Reshaping a nanobody against an anti-sigma factor antagonist

The target was an anti-sigma factor antagonist from Actinoplanes aureus: MPAGIGATAIATVTEDRSDVAVLHLRGELDADTAPQLQATLSQLLERPVPRIVVDLTALKFCDSVGLSALITSRQVILARGGWLRLAGANPFLAALLDTVGLSTYFPTFPSVAAALDA

The starting binder was this nanobody: QVQLQESGGGLVQPGGSLRLSCAASGTIASIDTLGWYRQAPGKERELVASILRSGITDYAESVEGRFTISRDNVKNTLYLQMNSLKPEDTAMYYCRDKVRRSWGQGTQVTVSS

The two are predicted to dock like this:
Amino acid sequence: MPAGIGATAIATVTEDRSDVAVLHLRGELDADTAPQLQATLSQLLERPVPRIVVDLTALKFCDSVGLSALITSRQVILARGGWLRLAGANPFLAALLDTVGLSTYFPTFPSVAAALDA
Amino acid sequence: QVQLQESGGGLVQPGGSLRLSCAASGTIASIDTLGWYRQAPGKERELVASILRSGITDYAESVEGRFTISRDNVKNTLYLQMNSLKPEDTAMYYCRDKVRRSWGQGTQVTVSS
Repeated sequence: MPAGIGATAIATVTEDRSDVAVLHLRGELDADTAPQLQATLSQLLERPVPRIVVDLTALKFCDSVGLSALITSRQVILARGGWLRLAGANPFLAALLDTVGLSTYFPTFPSVAAALDA
Repeated sequence: QVQLQESGGGLVQPGGSLRLSCAASGTIASIDTLGWYRQAPGKERELVASILRSGITDYAESVEGRFTISRDNVKNTLYLQMNSLKPEDTAMYYCRDKVRRSWGQGTQVTVSS
């Protein structure tokens, strides 16, 4: 039987301003979907100075296992002089981030546009 | 071992209402994050509504304004009030403890004239 929510792509990438990737997350980010996110991030991390906005507007759930790929990638990105910013978390998702202790770890923005202009 | 049991499904005409219930068995106390999912024939299972222990909720766009998720922490029971039902709401409905990620057998909701 196929998996539940998130059986299709958890993440898609669009390019903005030729030097920023917007990583659009959707569905549920957990142990079942984290490997797909990790694979997408690994491709983005081939860039010498990655600059990534993670768009959370369509994300419905996340836990610490699913978020681990973002934490690990941010460390690499910062070491290369890049950045990783979160955008568009609704109050439900913001509360989940707070529950796992990550509410202040990532720079967060109300929208993708705001994160791009920071 | 805790299991979740869905109930309250049935056949209803378009525009009607149903209330689904999800009761936990076993000795577990509170569950932090609960959700209702649905799966129509030939479709992938989709998240319909979520609720945190704090009472904060989130809904799929397709059901916003028509469905209400709630929980009774004393009875450790999750509910889904479904109003203004449409034929496209026809599906098997499942409740889920998102931390445990196991699935029950579900309860069938059928909306047809």

The site combined a hydrophobic helical patch, formed by target residues F92, A95 and L96, with loops carrying the aromatic F61, the polar N90, the basic K60 and the acidic E28, D30 and D32. The nanobody met it with all three CDR loops and part of its framework. Every structure and binding outcome here was computed, not measured. Numbering runs sequentially along each chain, without an antibody scheme, and all mutations were in the nanobody.

We began in CDR2 with I51F/L52Y/T57V, for which binding probably deteriorated sharply. The nanobody's L52 had rested on the target's F92 and L96, while I51 and T57 only grazed F92. The mutant could not be placed with confidence. Two new aromatic rings may have crowded the loop, though neither was tested alone.

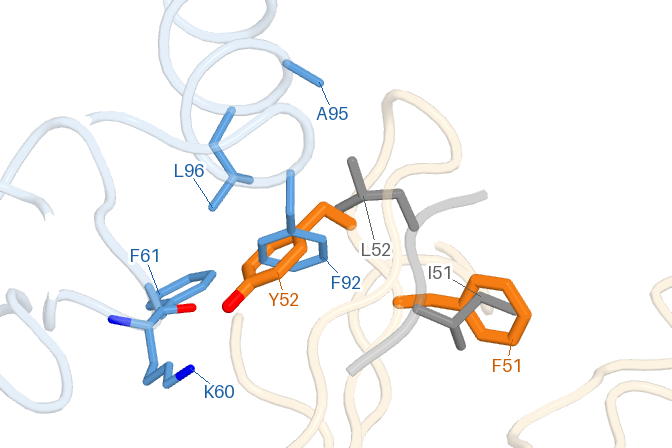
Nanobody mutations L52Y and I51F are laid onto the earlier pose near target F61, F92 and L96, with old side chains gray, new ones orange and target residues blue. Each close-up shows one of several predicted models, with close polar atoms joined by dashes; the text follows the consensus of the predictions, so the two can differ.

D32L/T33V/R101K, placed in the starting design, shifted predicted binding unfavorably. In CDR1, position 32 went from having no stable partner to touching the target's T99, and V33 lay against target F61 as threonine had. In CDR3, R101 had formed a salt bridge with the target's D32, whereas lysine paired with D63. Keeping the charge did not keep the partner, which may have been the cost.

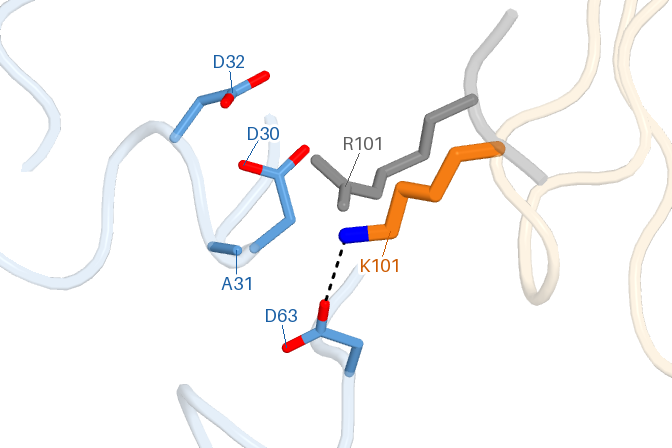
R101K is shown with target D30, A31, D32 and D63.

Next came L52I/I56V in CDR2, and predicted binding fell. Both positions kept their hydrophobic contacts on the target helix and added A95, but the nanobody's framework L47 lost touch with target K60. The new branching may have shifted how the nanobody sat; touching more of the helix was evidently not enough.

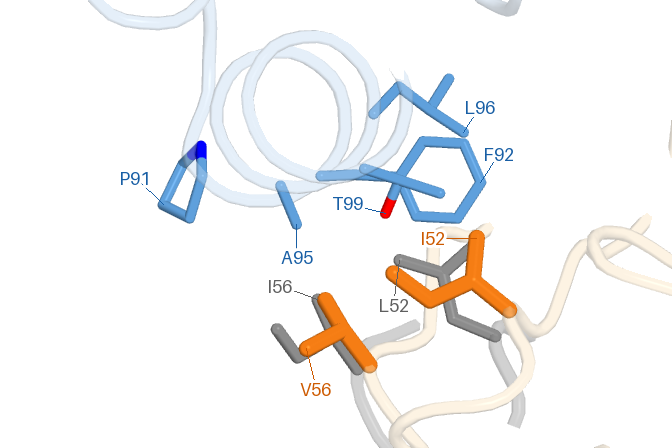
L52I and I56V are shown with target F92, A95 and L96.

For T33R/Y59R/K98N, binding probably became much weaker, and no reliable pose emerged. T33 had touched the target's F61, and Y59 in CDR2 had made a backbone hydrogen bond to target K60. K98 in CDR3 had both paired with target E28 and leaned on F61. Lysine suits that double role, with a hydrocarbon stem and a charged tip, and asparagine offers neither.

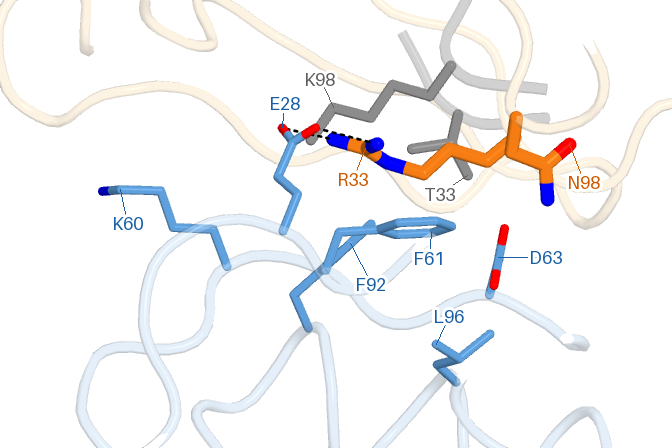
T33R and K98N are shown with target E28, K60 and F61.

Introducing D32L/T33V/K98M moved predicted binding far in the wrong direction, again leaving the pose uncertain. The same CDR1 pair had given a defined complex alongside R101K, so suspicion fell on K98M. Methionine could still cover the target's F61, but could not form the salt bridge to E28.

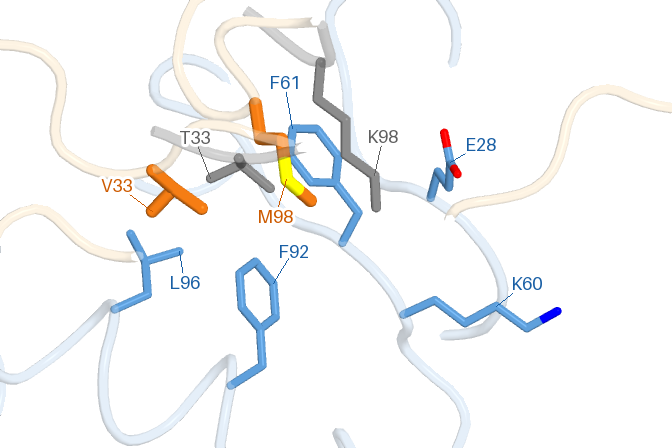
K98M and T33V are shown with target E28 and F61.

With S50D/I51L/I56V, all in CDR2, predicted binding dropped steeply. The nanobody's S50 and I56 had lain against the target's F92, with I51 at its edge. There was no dependable new pose to inspect, but pressing a charged aspartate against a phenyl ring would plausibly be costly.

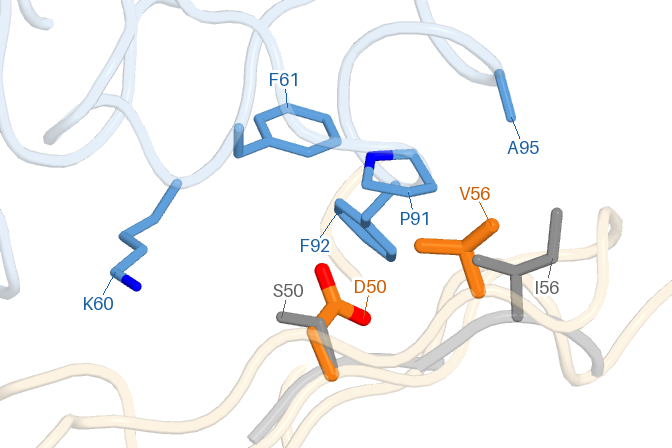
I56V and S50D are laid onto the earlier pose near target F61, F92 and A95.

The T33V/D58S/K98L mutant probably bound far less well, and its position on the target was unresolved. D58 in CDR2 had formed a salt bridge with target K60, hydrogen bonded to N90 and touched F92. Removing its charge along with that of K98 took away ionic pairing in both CDR2 and CDR3, a likely burden whatever valine did at 33.

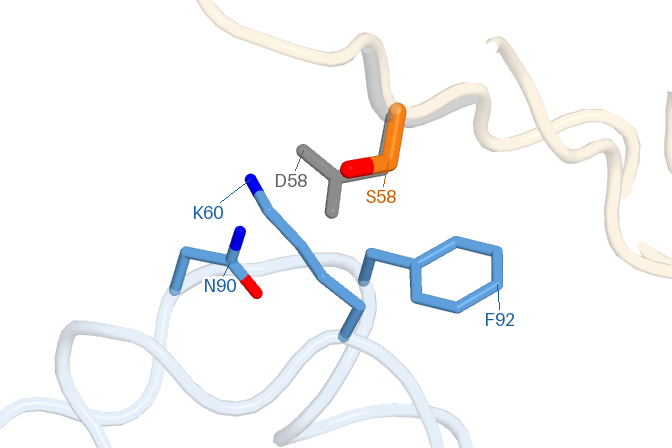
D58S is laid onto the earlier pose near target K60, N90 and F92.

T33L/I56V also shifted predicted binding strongly downward, with no trustworthy pose. The original residues had contacted the target's F61 and F92, respectively. Since V56 had earlier appeared in a defined complex, leucine may have been too large for the space beside F61.

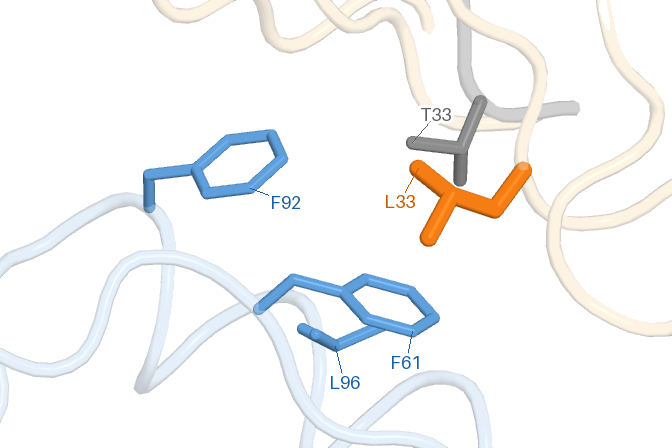
T33L is shown with target F61, F92 and L96.

Then came A29S/T33V in CDR1, and predicted binding improved. Position 29 had no lasting target contact before or after. V33 kept the contact with target F61, and the nanobody's nearby I31 gained one with T99. Valine is about threonine's size but trades the hydroxyl for a methyl, which should suit an aromatic neighbor. The credit could not be split between the mutations, and both were carried forward in the best design so far.

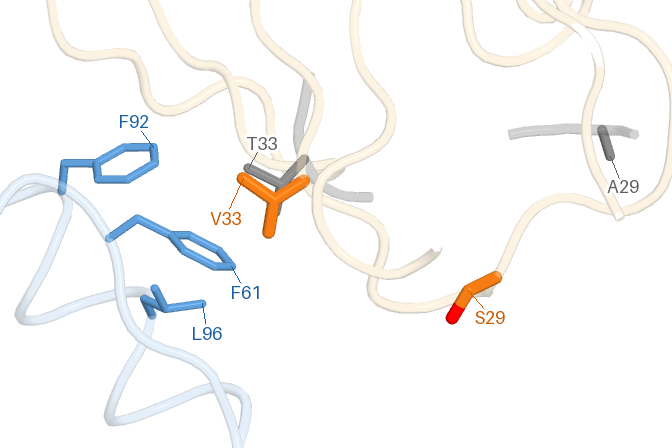
T33V and A29S are shown with target F61, F92 and L96.

For S50L/L52M/I56L, built on that design, binding probably improved further. Where serine had touched only the target's F92, L50 reached F61 too, plausibly filling the space between the rings. M52 kept the contacts with F92, A95 and L96, and L56 stayed on F92. The nanobody's K98 gained a salt bridge to target D30, while its framework R45 lost contact with target I5. This became the best design so far, and the parent of the mutants that followed.

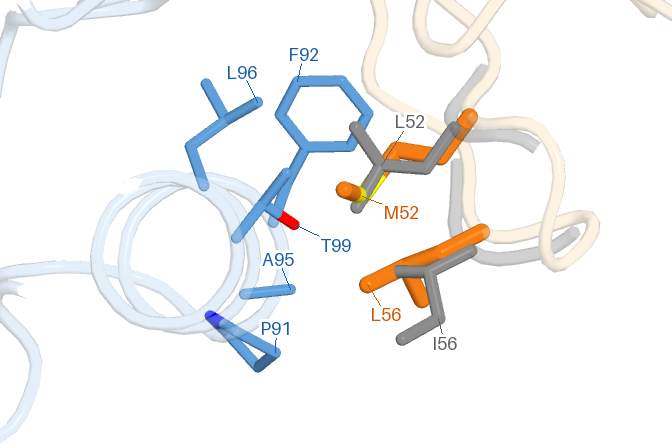
L52M and I56L are shown with target F92, A95 and L96.

Adding D58W/K98H/R101H was predicted to weaken binding greatly, and no clear pose remained. By now K98 paired with the target's E28 and D30, and R101 with its D30 and D32. Histidine is shorter and mostly neutral, so it would be a poor substitute at this acidic patch. Tryptophan at 58 also removed the partner for target K60.

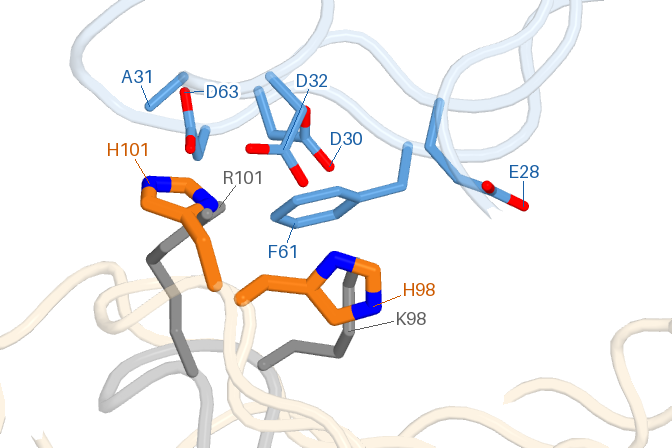
K98H and R101H are shown with target E28, D30, D32 and F61.

M52L/Y59R/K98M came next, and predicted binding declined severely, without a credible pose. Leucine had already served at 52 against the target helix, making it the least likely cause. K98M again removed the charge facing the acidic residues, and Y59R put a positive charge at a position whose backbone had bonded to the target's own positive K60.

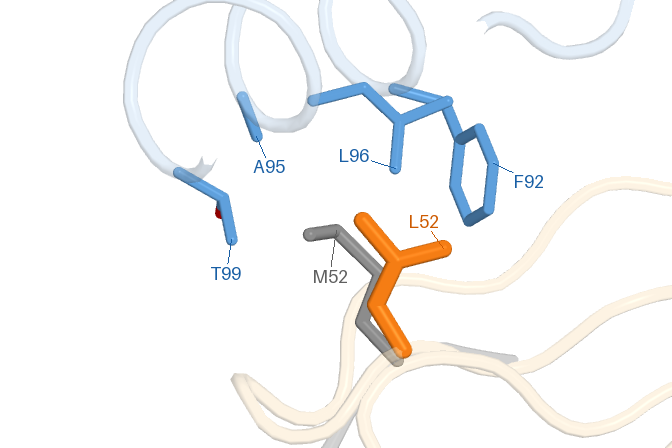
M52L is laid onto the earlier pose near target F92, A95 and L96.

For L50S/D58S, binding probably weakened. Both serines touched the target's F92, but position 50 no longer reached F61, and position 58 lost K60 and N90. The nanobody's L47 moved from target K60 to E28, Y59 lost its backbone bond to K60, and K98 lost D30. The small side chains seemed to loosen the interface well beyond their own positions.

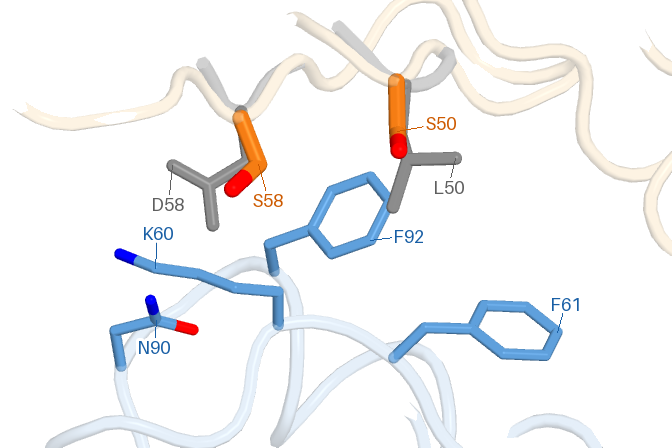
D58S and L50S are shown with target K60, F61, N90 and F92.

I51V/M52F/D58E, placed in the best design so far, lowered predicted binding considerably. E58 retained the bonds to target K60 and N90 but left F92, and V51 lost its marginal contact there. F52 sat on F61 and F92, giving up A95 and L96, while the nanobody's L50 lost both rings. The phenylalanine may have displaced that leucine. New contacts from framework L47 to target E28, and from nanobody R96 to target D32, did not compensate.

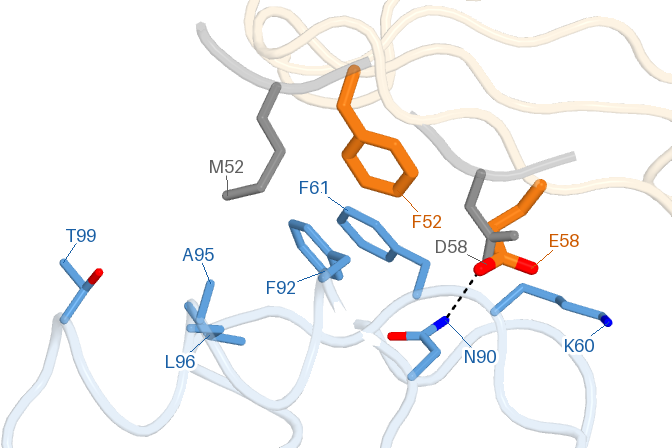
M52F and D58E are shown with target K60, F61, N90, F92, A95 and L96.

With the reversions L50S/L56I, predicted binding deteriorated. Both positions still touched the target's F92, but position 50 lost F61, and both K98 and R101 lost their salt bridges to target D30. So M52 alone did not reproduce the earlier gain; one or both leucines contributed, perhaps by seating the nanobody so that CDR3 could reach D30.

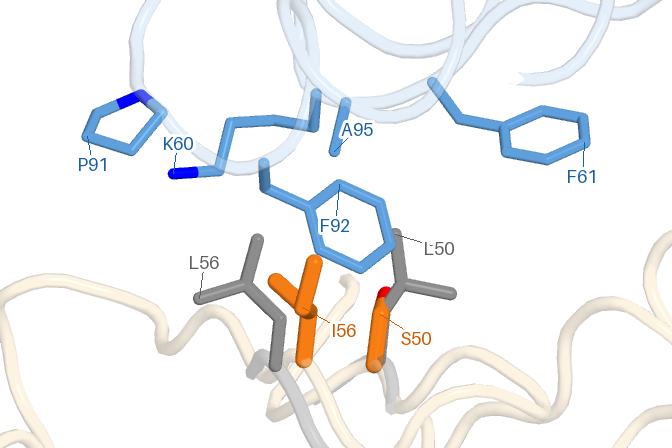
L50S and L56I are shown with target F61, F92 and A95.

The L50Y/R101L mutant probably bound much more weakly, and it could not be positioned reliably. Tyrosine may have been too bulky where leucine had fitted against the target's F61 and F92. Leucine at 101, meanwhile, could not replace arginine's salt bridges to target D30 and D32. Either could have been responsible.

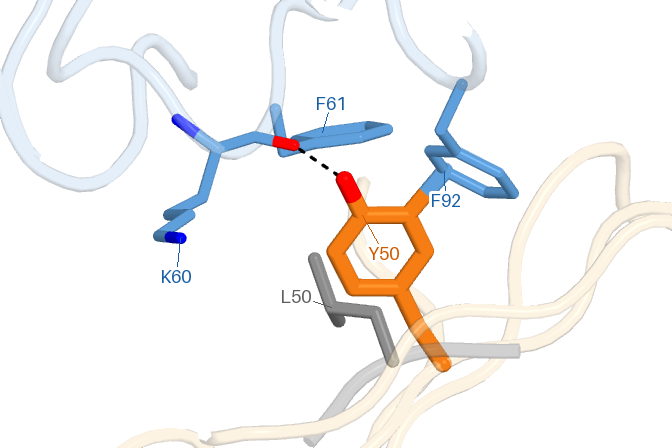
L50Y is shown with target K60, F61 and F92.

L50S/L56I/D58N shifted predicted binding sharply downward, further than L50S/L56I alone, so the extra loss traced to D58N. The same contacts with target F61 and D30 disappeared. N58 still touched F92, but exchanged the K60 salt bridge and N90 hydrogen bond for a bond to the K60 backbone, and Y59 lost its own bond there. Asparagine nearly matches aspartate in shape, which suggests that the charge mattered, although serine had cost less in a slightly different background.

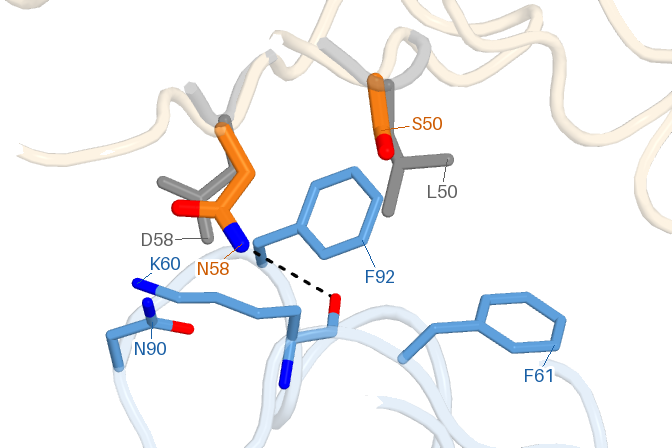
D58N and L50S are shown with target K60, F61, N90 and F92.

The best design overall therefore carried A29S/T33V/S50L/L52M/I56L. It was predicted to bind far better than the start, with moderate confidence in the modelled interface. Its sequence was: QVQLQESGGGLVQPGGSLRLSCAASGTISSIDVLGWYRQAPGKERELVALIMRSGLTDYAESVEGRFTISRDNVKNTLYLQMNSLKPEDTAMYYCRDKVRRSWGQGTQVTVSS

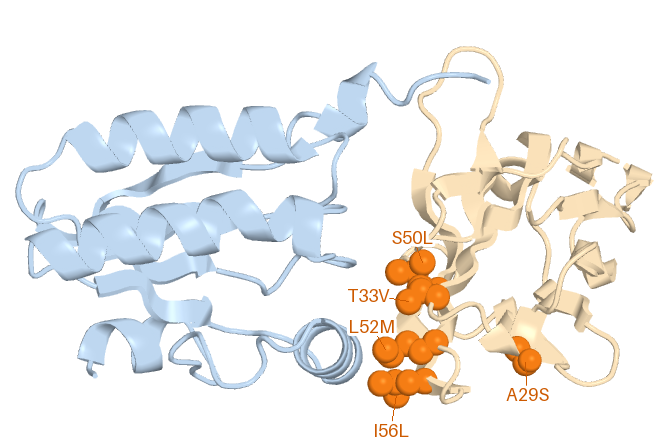
The final complex is shown with the target pale blue, the nanobody pale orange and the side chains that differ from the start as orange spheres.

What, then, did this target want? The predictions favored aliphatic side chains of moderate size on its hydrophobic surface: nanobody V33 against F61, L50 spanning F61 and F92, M52 over F92, A95 and L96, and L56 on F92. Around that core they favored complementary charges, with nanobody D58 facing K60 and N90, K98 facing E28 and D30, and R101 facing D30 and D32. The nanobody's Y37, L47, Y59 and E44 completed the interface, meeting target E28, K60 and the backbone of A7.

The predictions disfavored mutants with aromatic rings at 50 or 52, side chains larger than valine at 33, aspartate at 50 or a return to serine there, or a lost charge at 58, 98 or 101. Because the mutations came in groups, most of these individual preferences remain inferences. Together they pointed to a snug hydrophobic center, with the salt bridges around it left intact.